A minibinder for a bacterial acetyltransferase family protein

The starting design is a minibinder of 76 residues that sits against a bacterial acetyltransferase family protein. Its first strand pairs with a target strand, its first helix lies across the target's sheet, and its third helix and final strand add further contacts. All structures and binding outcomes described here are predicted by computation, and none has been measured.

Target sequence: MWSLLESFYNEGHVVRAIYLDEEAVGFFMWVHEGRDKVSIWRFMVDAKHQNKGIGRVALKLAIEEIKQAPNIKQIEICYNPTNPVAKPFYSQFGFEEVGLDEDGEDMLAIIEL

Starting binder sequence: MRVYDVPVRTPGEFAEVLRRLAKRAGGRVTRRWLELIERLERLPDTPEALTRFLRENPKAQKEIFGEQSEEFEEAA

Computed backbone of the complex, before any changes:
């Protein structure tokens, strides 16, 4: 019984606030989808702090933490396809675009693990 | 200068982070984002309440957060 409840909660959401010193400057959220996929739903850094390497450090930390779960085979992220900064930023981490989401609004990109 | 992350475990903690980010976005916060913050502030301030909220509202959250990315990336 406890194992069933524990499994149910282990398919939950992870939310992290990103800090620079004592200031909250962003956040990220990921969700476990099924047994072998994580989807990063949101990754945001305050505009006043972009281009300072904060986003790069935070995303690297998130990916490294997700990889600690050995059953995960895929990390997915989505972003606005018209954002000229997003594609080159995420591709540095090995994300490759696979197409628009079901609503045709966001680009989906994945890392195969 | 240190970059790190901190777990957000309760609705109150999430709402506070979102309010700090909204203030720094220069006051351009969509109605949907404010509605999310207010809903979080009305929940019991427990980790279980946050987990339940996120599980029960996945589509609305994706639509809200997807629409907010432009406010935080515009000055790149």
């Amino acid at each position: 019984m406890w194992s069933l409840l524990e499994s149910f909660y282990n398919e939950g959401h992870v939310v992290r606030a990103i800090y620079l010193d004592e200031e909250a400057v962003g956040f990220f959220m990921w969700v476990h989808e099924g047994r072998d996929k994580v989807s990063i739903w949101r990754f945001m850094v305050d505009a006043k702090h972009q281009n300072k390497g904060i986003g790069r450090v935070a995303l690297k930390l998130a990916i490294e933490e997700i990889k600690q779960a050995p059953n995960i085979k895929q990390i997915e992220i989505c972003y606005n396809p018209t954002n000229p900064v997003a594609k080159p930023f995420y591709s540095q981490f090995g994300f490759e675009e696979v197409g628009l989401d079901e609503d045709g609004e966001d680009m989906l990109a994945i890392i195969e693990l | 200068m240190r970059v790190y992350d901190v777990p957000v475990r309760t609705p109150g903690e999430f709402a506070e982070v979102l309010r700090r980010l909204a203030k720094r976005a220069g006051g351009r916060v969509t109605r949907r984002w404010l509605e999310l913050i207010e809903r979080l502030e009305r929940l019991p301030d427990t980790p279980e309440a946050l987990t339940r909220f996120l599980r029960e509202n996945p589509k609305a959250q994706k639509e809200i957060f997807g629409e907010q990315s432009e406010e935080f990336e515009e000055a790149a």

Each mutant is made from the current lead and compared with it, beginning with the starting design.

What does Phe72→Val do in the binder's final strand? The prediction is essentially unchanged. Phenylalanine rests against the target's Met44, Val45 and Asp46, whereas the smaller valine reaches only Met44. The ring's extra reach seems dispensable here, but valine offers no advantage and is not kept.

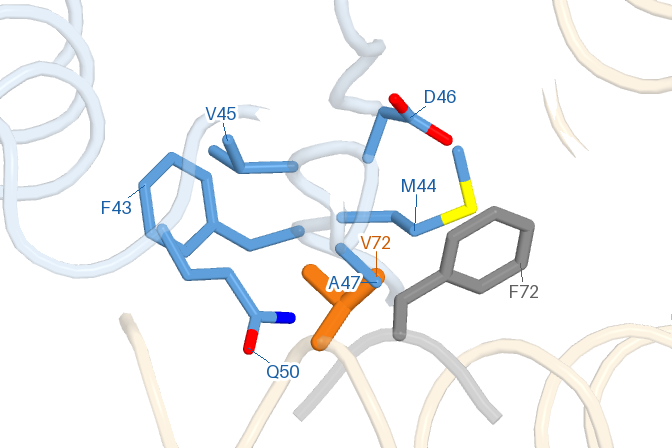
Phe72→Val near the target's Met44, Val45 and Asp46, with the old side chain in gray, the new one in orange and target residues in blue. Each close-up shows one of several predicted models, with close polar atoms joined by dashes; the discussion ignores those that don't recur across predictions.

How does Pro7→Asp/Arg20→Phe fare, altering the first strand and first helix together? It comes out behind in the prediction. Aspartate keeps proline's contact with the target's Arg16 and adds a salt bridge to it, while phenylalanine lies against the target's Ala24 just as arginine does. These contacts do not explain the setback, and neither substitution can be blamed alone.

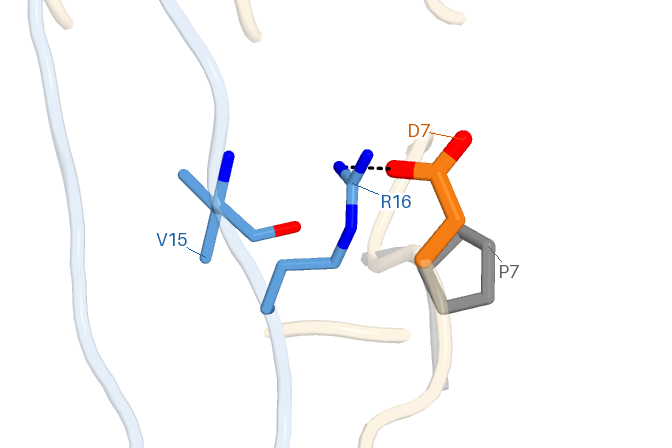
Pro7→Asp beside the target's Val15 and Arg16.

What follows from Val6→Glu in the first strand? The modelled interface deteriorates. Valine pairs its backbone with the target's Ala17 and leans on the target's Tyr19, but the mutant cannot be placed on the target with confidence. A negative charge may be unwelcome on this stretch of the strand, although there are no reliable new contacts to confirm it.

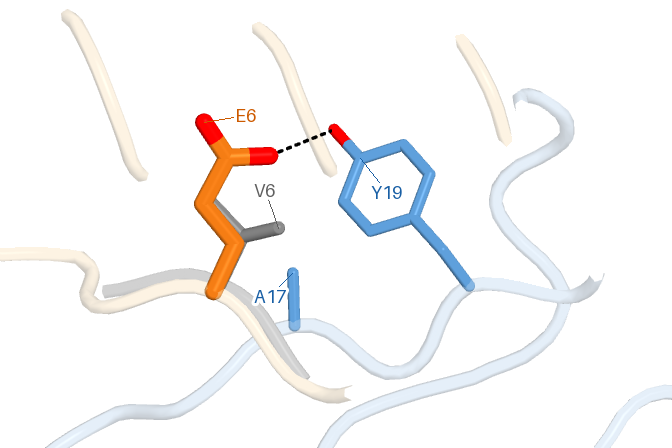
Val6→Glu with the target's Ala17 and Tyr19.

Does Arg24→His in the first helix make a difference? The mutant comes out level with the current lead. Arginine forms salt bridges with the target's Glu23 and Asp46 and a hydrogen bond with its His49. Histidine instead hydrogen-bonds to Glu23 and touches Glu23, Asp46 and Lys48, so this polar patch appears to accept more than one kind of partner. Arginine stays.

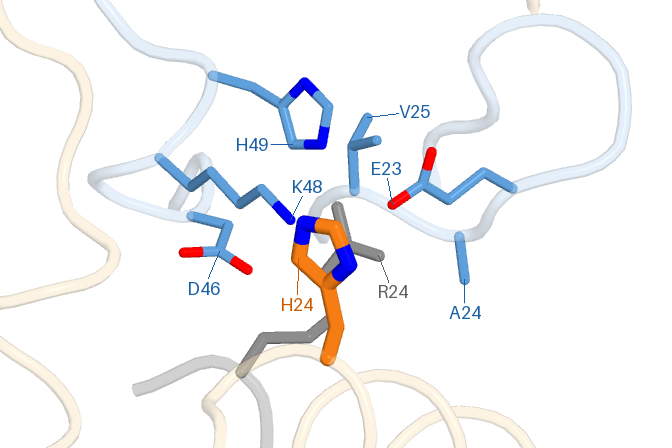
Arg24→His among the target's Glu23, Asp46, Lys48 and His49.

What about two neighbours in the first strand, Val3→Trp/Tyr4→Met? Together they fall behind in the prediction. Tryptophan retains valine's contacts with the target's Ile54 and Val57 and also reaches its Ile18 and Leu20. Methionine preserves the backbone pairing with the target's Tyr19, but gives up tyrosine's packing against Tyr19 and Asp21 and its hydrogen bond to the Asp21 backbone. Either the added bulk or the lost contacts could be responsible.

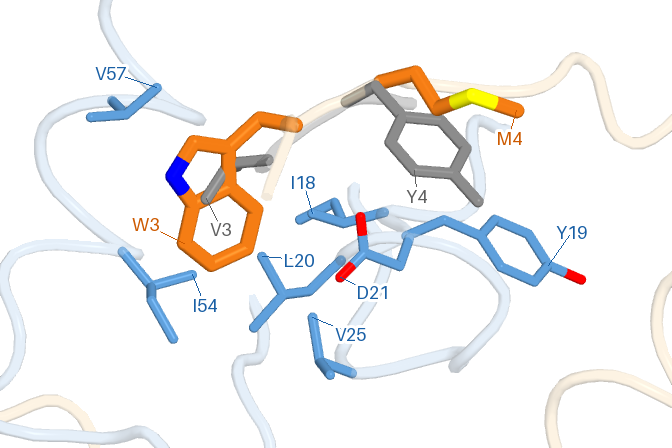
Val3→Trp/Tyr4→Met with the target's Ile18, Tyr19, Leu20, Asp21, Ile54 and Val57.

How does the third helix take Arg55→Trp? The modelled interface holds steady, and the current lead stands. Arginine touches the target's Phe8, while tryptophan settles against its Tyr9, Val31 and Trp41, a natural setting for a large ring. Meanwhile the binder's Phe72 loses its contacts with the target's Met44, Val45 and Asp46, so gains in one place may be cancelled in another.

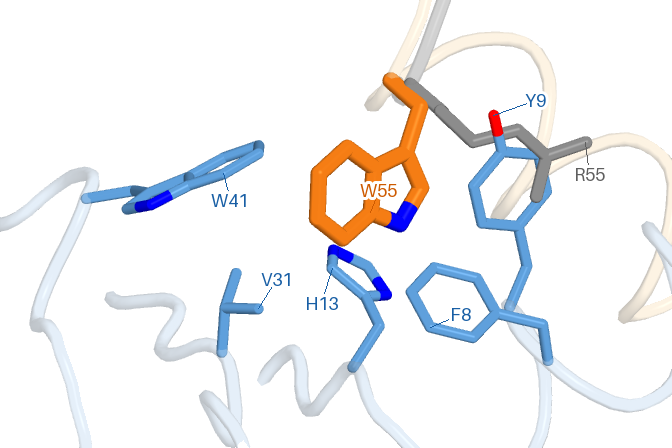
Arg55→Trp near the target's Phe8, Tyr9, Val31 and Trp41, with the old binder laid onto the new pose.

Where does Tyr4→Arg leave the design? It ends up about even in the prediction and is not carried forward. Arginine keeps both the backbone pairing and the packing with the target's Tyr19, and exchanges tyrosine's contacts with the target's Asp21 for a salt bridge to the adjacent Glu22. An aromatic ring is apparently not essential at this position.

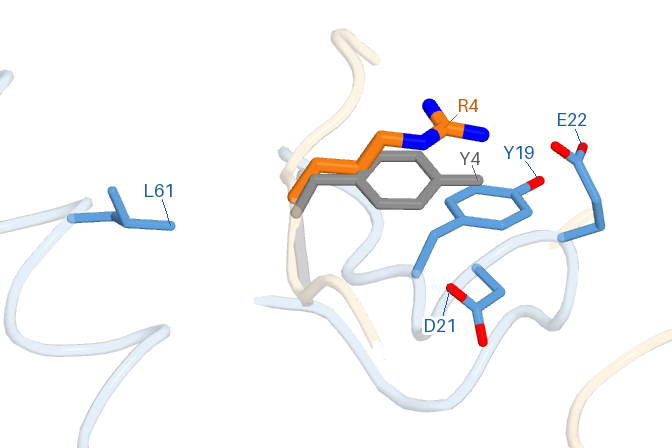
Tyr4→Arg beside the target's Tyr19, Asp21 and Glu22.

And what happens with Val6→Lys? The prediction hardly moves, so valine remains. Like valine, lysine pairs with the backbone of the target's Ala17 and lies against its Tyr19, probably through the hydrocarbon part of the side chain. Set beside the glutamate mutant, this suggests that the sign of the charge matters, perhaps because the target's Asp21, Glu22 and Glu23 make the region acidic.

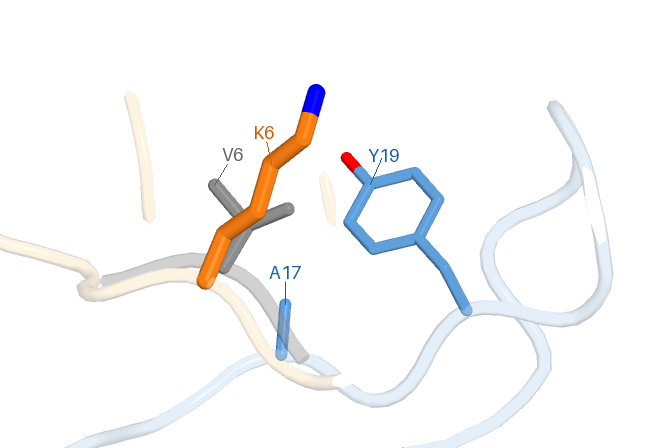
Val6→Lys with the target's Ala17 and Tyr19.

What is the effect of Val17→Asn in the first helix? The modelled interface deteriorates sharply. Valine sits against the target's Ala17, whereas the asparagine mutant has no dependable predicted placement. A likely reason is that a polar amide is costly to bury in a small nonpolar contact with no hydrogen-bonding partner.

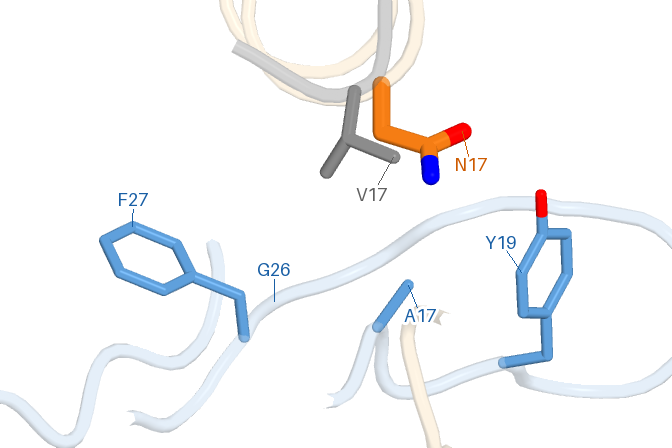
Val17→Asn near the target's Ala17, Tyr19, Gly26 and Phe27, with the mutant laid onto the earlier design's pose.

How does Arg24→Thr compare? It finishes level in the prediction and is not adopted. The short threonine only grazes the target's Glu23, Asp46 and Lys48, and arginine's salt bridges and hydrogen bond are gone. Together with the histidine result, this implies that those bonds add little overall, as often happens when water competes for charged groups.

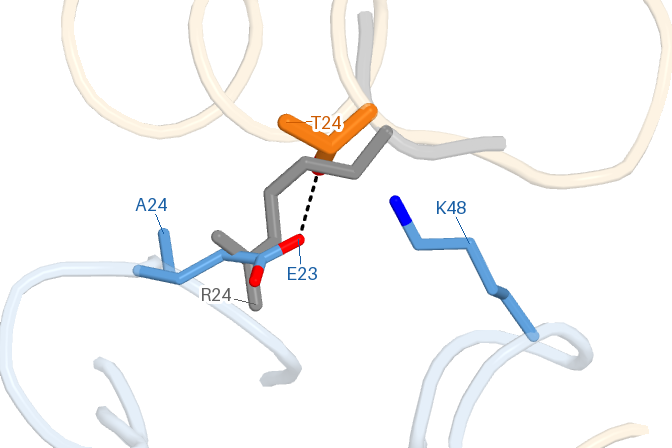
Arg24→Thr near the target's Glu23, Ala24 and Lys48, with the old binder superposed on the new pose.

Does Phe72→Ile shift the balance? The modelled interface is about as good as before, and phenylalanine stays. Isoleucine meets the target's Gly55 and Phe89 in place of its Met44, Val45 and Asp46. Phenylalanine, valine and isoleucine thus all serve similarly, despite touching different parts of the target.

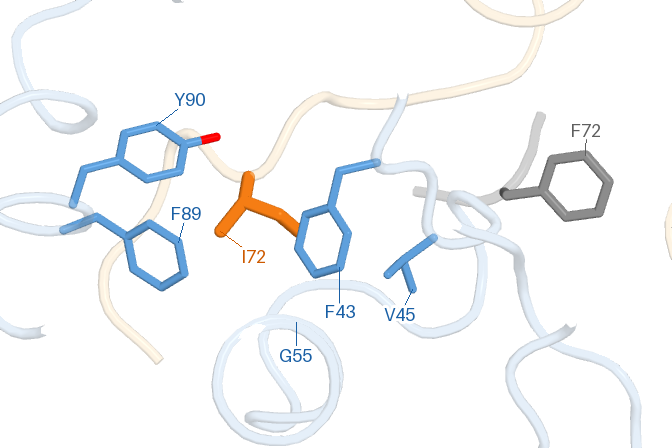
Phe72→Ile among the target's Phe43, Val45, Gly55 and Phe89, with the old binder laid onto the new pose.

What comes of Ala75→Leu, near the end of the final strand? The modelled interface improves greatly, and this mutant becomes the current lead. Alanine only brushes the target's Gln50 and Asn51. Leucine nestles against the target's Phe43 and Phe89, pairs its backbone with Phe43 and makes a backbone hydrogen bond to Tyr90. The binder's Ala76 also gains contacts with the target's Ile77 and Tyr90. Although the binder's helices lose some packing, leucine seems to anchor the tail in an aromatic pocket that alanine is too small to fill.

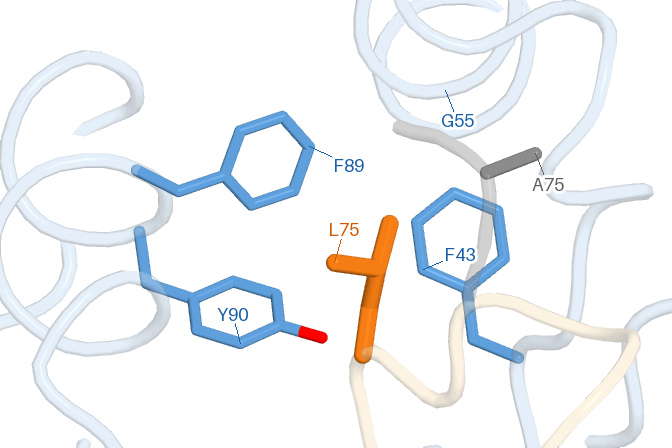
Ala75→Leu with the target's Phe43, Gly55, Phe89 and Tyr90, the old binder being laid onto the new pose.

How does this lead respond to Tyr4→Phe/Glu73→Asp, one substitution in each strand? The pair comes out behind in the prediction. Phenylalanine keeps tyrosine's packing and strand pairing but lacks the hydroxyl that bonds to the backbone of the target's Asp21. Aspartate keeps the backbone pairing with the target's Val45, trading contact with its Gln50 for a hydrogen bond to its Asn83. The binder's Leu75 also loses its backbone bonds to the target's Phe43 and Tyr90. A loosened tail is a plausible cause, but the two substitutions cannot be separated.

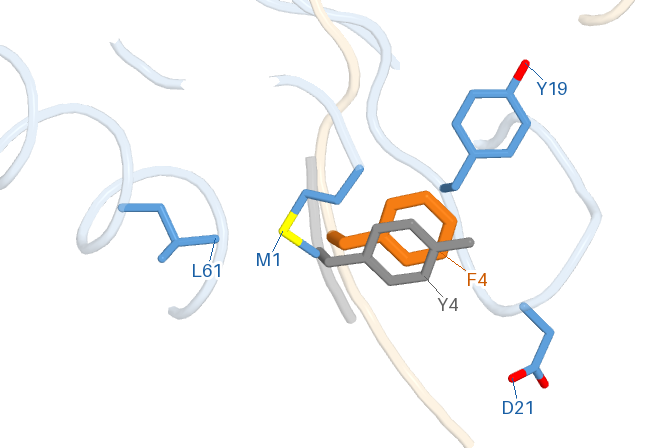
Tyr4→Phe beside the target's Tyr19, Asp21 and Leu61.

What does Leu18→Met do in the first helix? The modelled interface deteriorates, so leucine is retained. Leucine rests on the target's Phe27, while methionine finds no lasting contact with the target. Both are hydrophobic, but the branched, less flexible leucine may fit this spot better or give the helix firmer support.

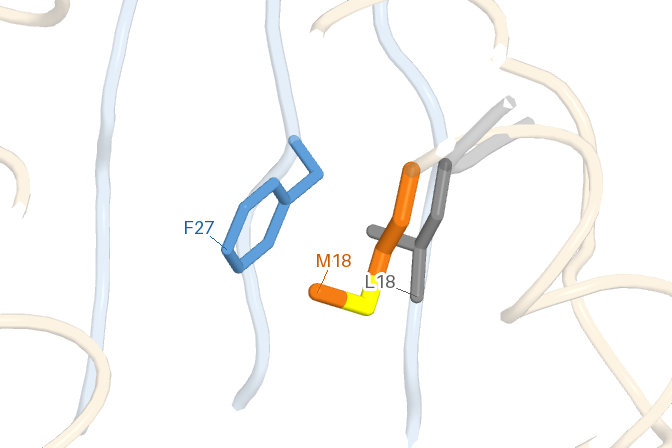
Leu18→Met next to the target's Phe27.

How does Pro58→Lys fare in the third helix? It comes out ahead in the prediction and joins Leu75 in the current lead. Both residues lie against the target's Trp41, but lysine adds a backbone hydrogen bond to its Arg42, and the binder's Leu21 regains contact with the target's Phe27. Proline constrains the backbone, so its removal may let the helix seat better. The gain need not come from lysine's charge.

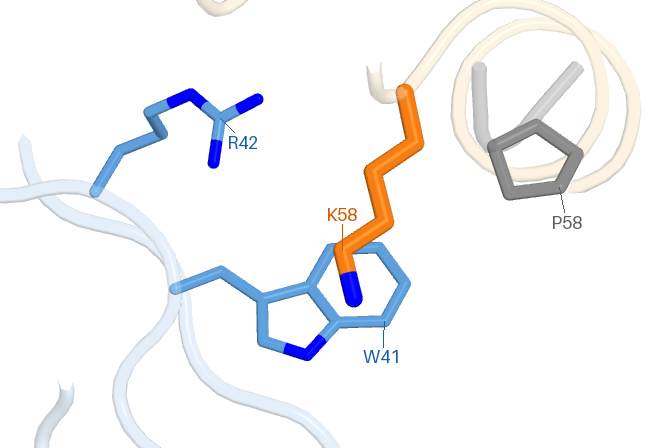
Pro58→Lys with the target's Trp41 and Arg42.

What results from Met1→Ser/Asp5→Leu, at the start of the chain and in the first strand? The modelled interface improves, and both substitutions are kept. Serine only skims the target's Leu20 and Asp21, where methionine lies against Leu20. Aspartate touches the target's Arg16 and Phe28 but sits close to the like charge of its Glu65. Leucine keeps the Arg16 and Phe28 contacts and adds the target's Ile18, Leu61 and Ala62. Filling this hydrophobic patch while removing a repulsion is a plausible explanation, though neither substitution is tested alone.

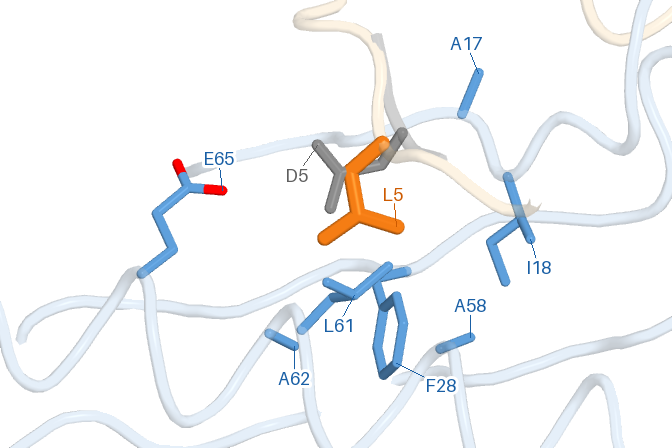
Asp5→Leu among the target's Ile18, Phe28, Leu61, Ala62 and Glu65.

The best design of the series carries Met1→Ser/Asp5→Leu/Pro58→Lys/Ala75→Leu. It comes out far ahead of the start in the prediction, and its interface is modelled with confidence.

Final binder sequence: SRVYLVPVRTPGEFAEVLRRLAKRAGGRVTRRWLELIERLERLPDTPEALTRFLRENKKAQKEIFGEQSEEFEELA

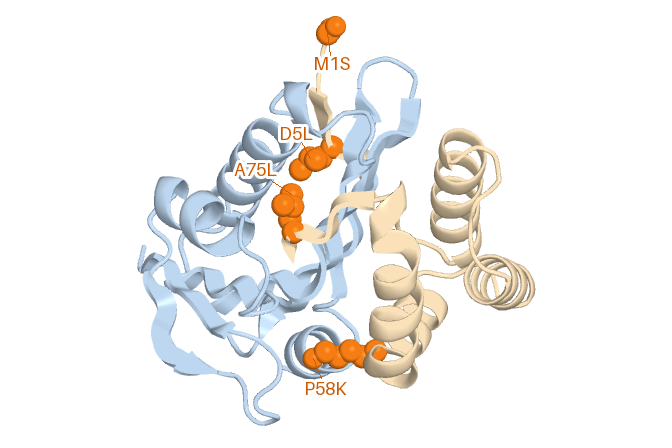
The whole final complex, with the target in pale blue, the binder in pale orange and the side chains that differ from the start as orange spheres.

The predictions favor a binder that pairs a strand with the target at each end of its chain and supports each pairing with hydrophobic side chains. Binder positions 4, 6 and 8 bond to the backbone of the target's Tyr19, Ala17 and Val15, while positions 73 and 75 bond to its Val45 and Phe43. Leucine at 75 gives the clearest predicted gain. Leucine at 5, tested together with serine at 1, is also favored, as is lysine over proline at 58. In the first helix, the nonpolar Phe14, Val17 and Leu21 cover the target's sheet, and Leu18 is worth keeping.

The predictions are more tolerant at binder position 24, where arginine, histidine and threonine perform alike, at 55, which accepts tryptophan, and at 72, which accepts several hydrophobic shapes. They disfavor asparagine at 17 most strongly, along with glutamate at 6 and methionine at 18. Extra salt bridges bring no evident predicted benefit, so the priority is to preserve the strand pairing and give the target's nonpolar patches side chains that fit them.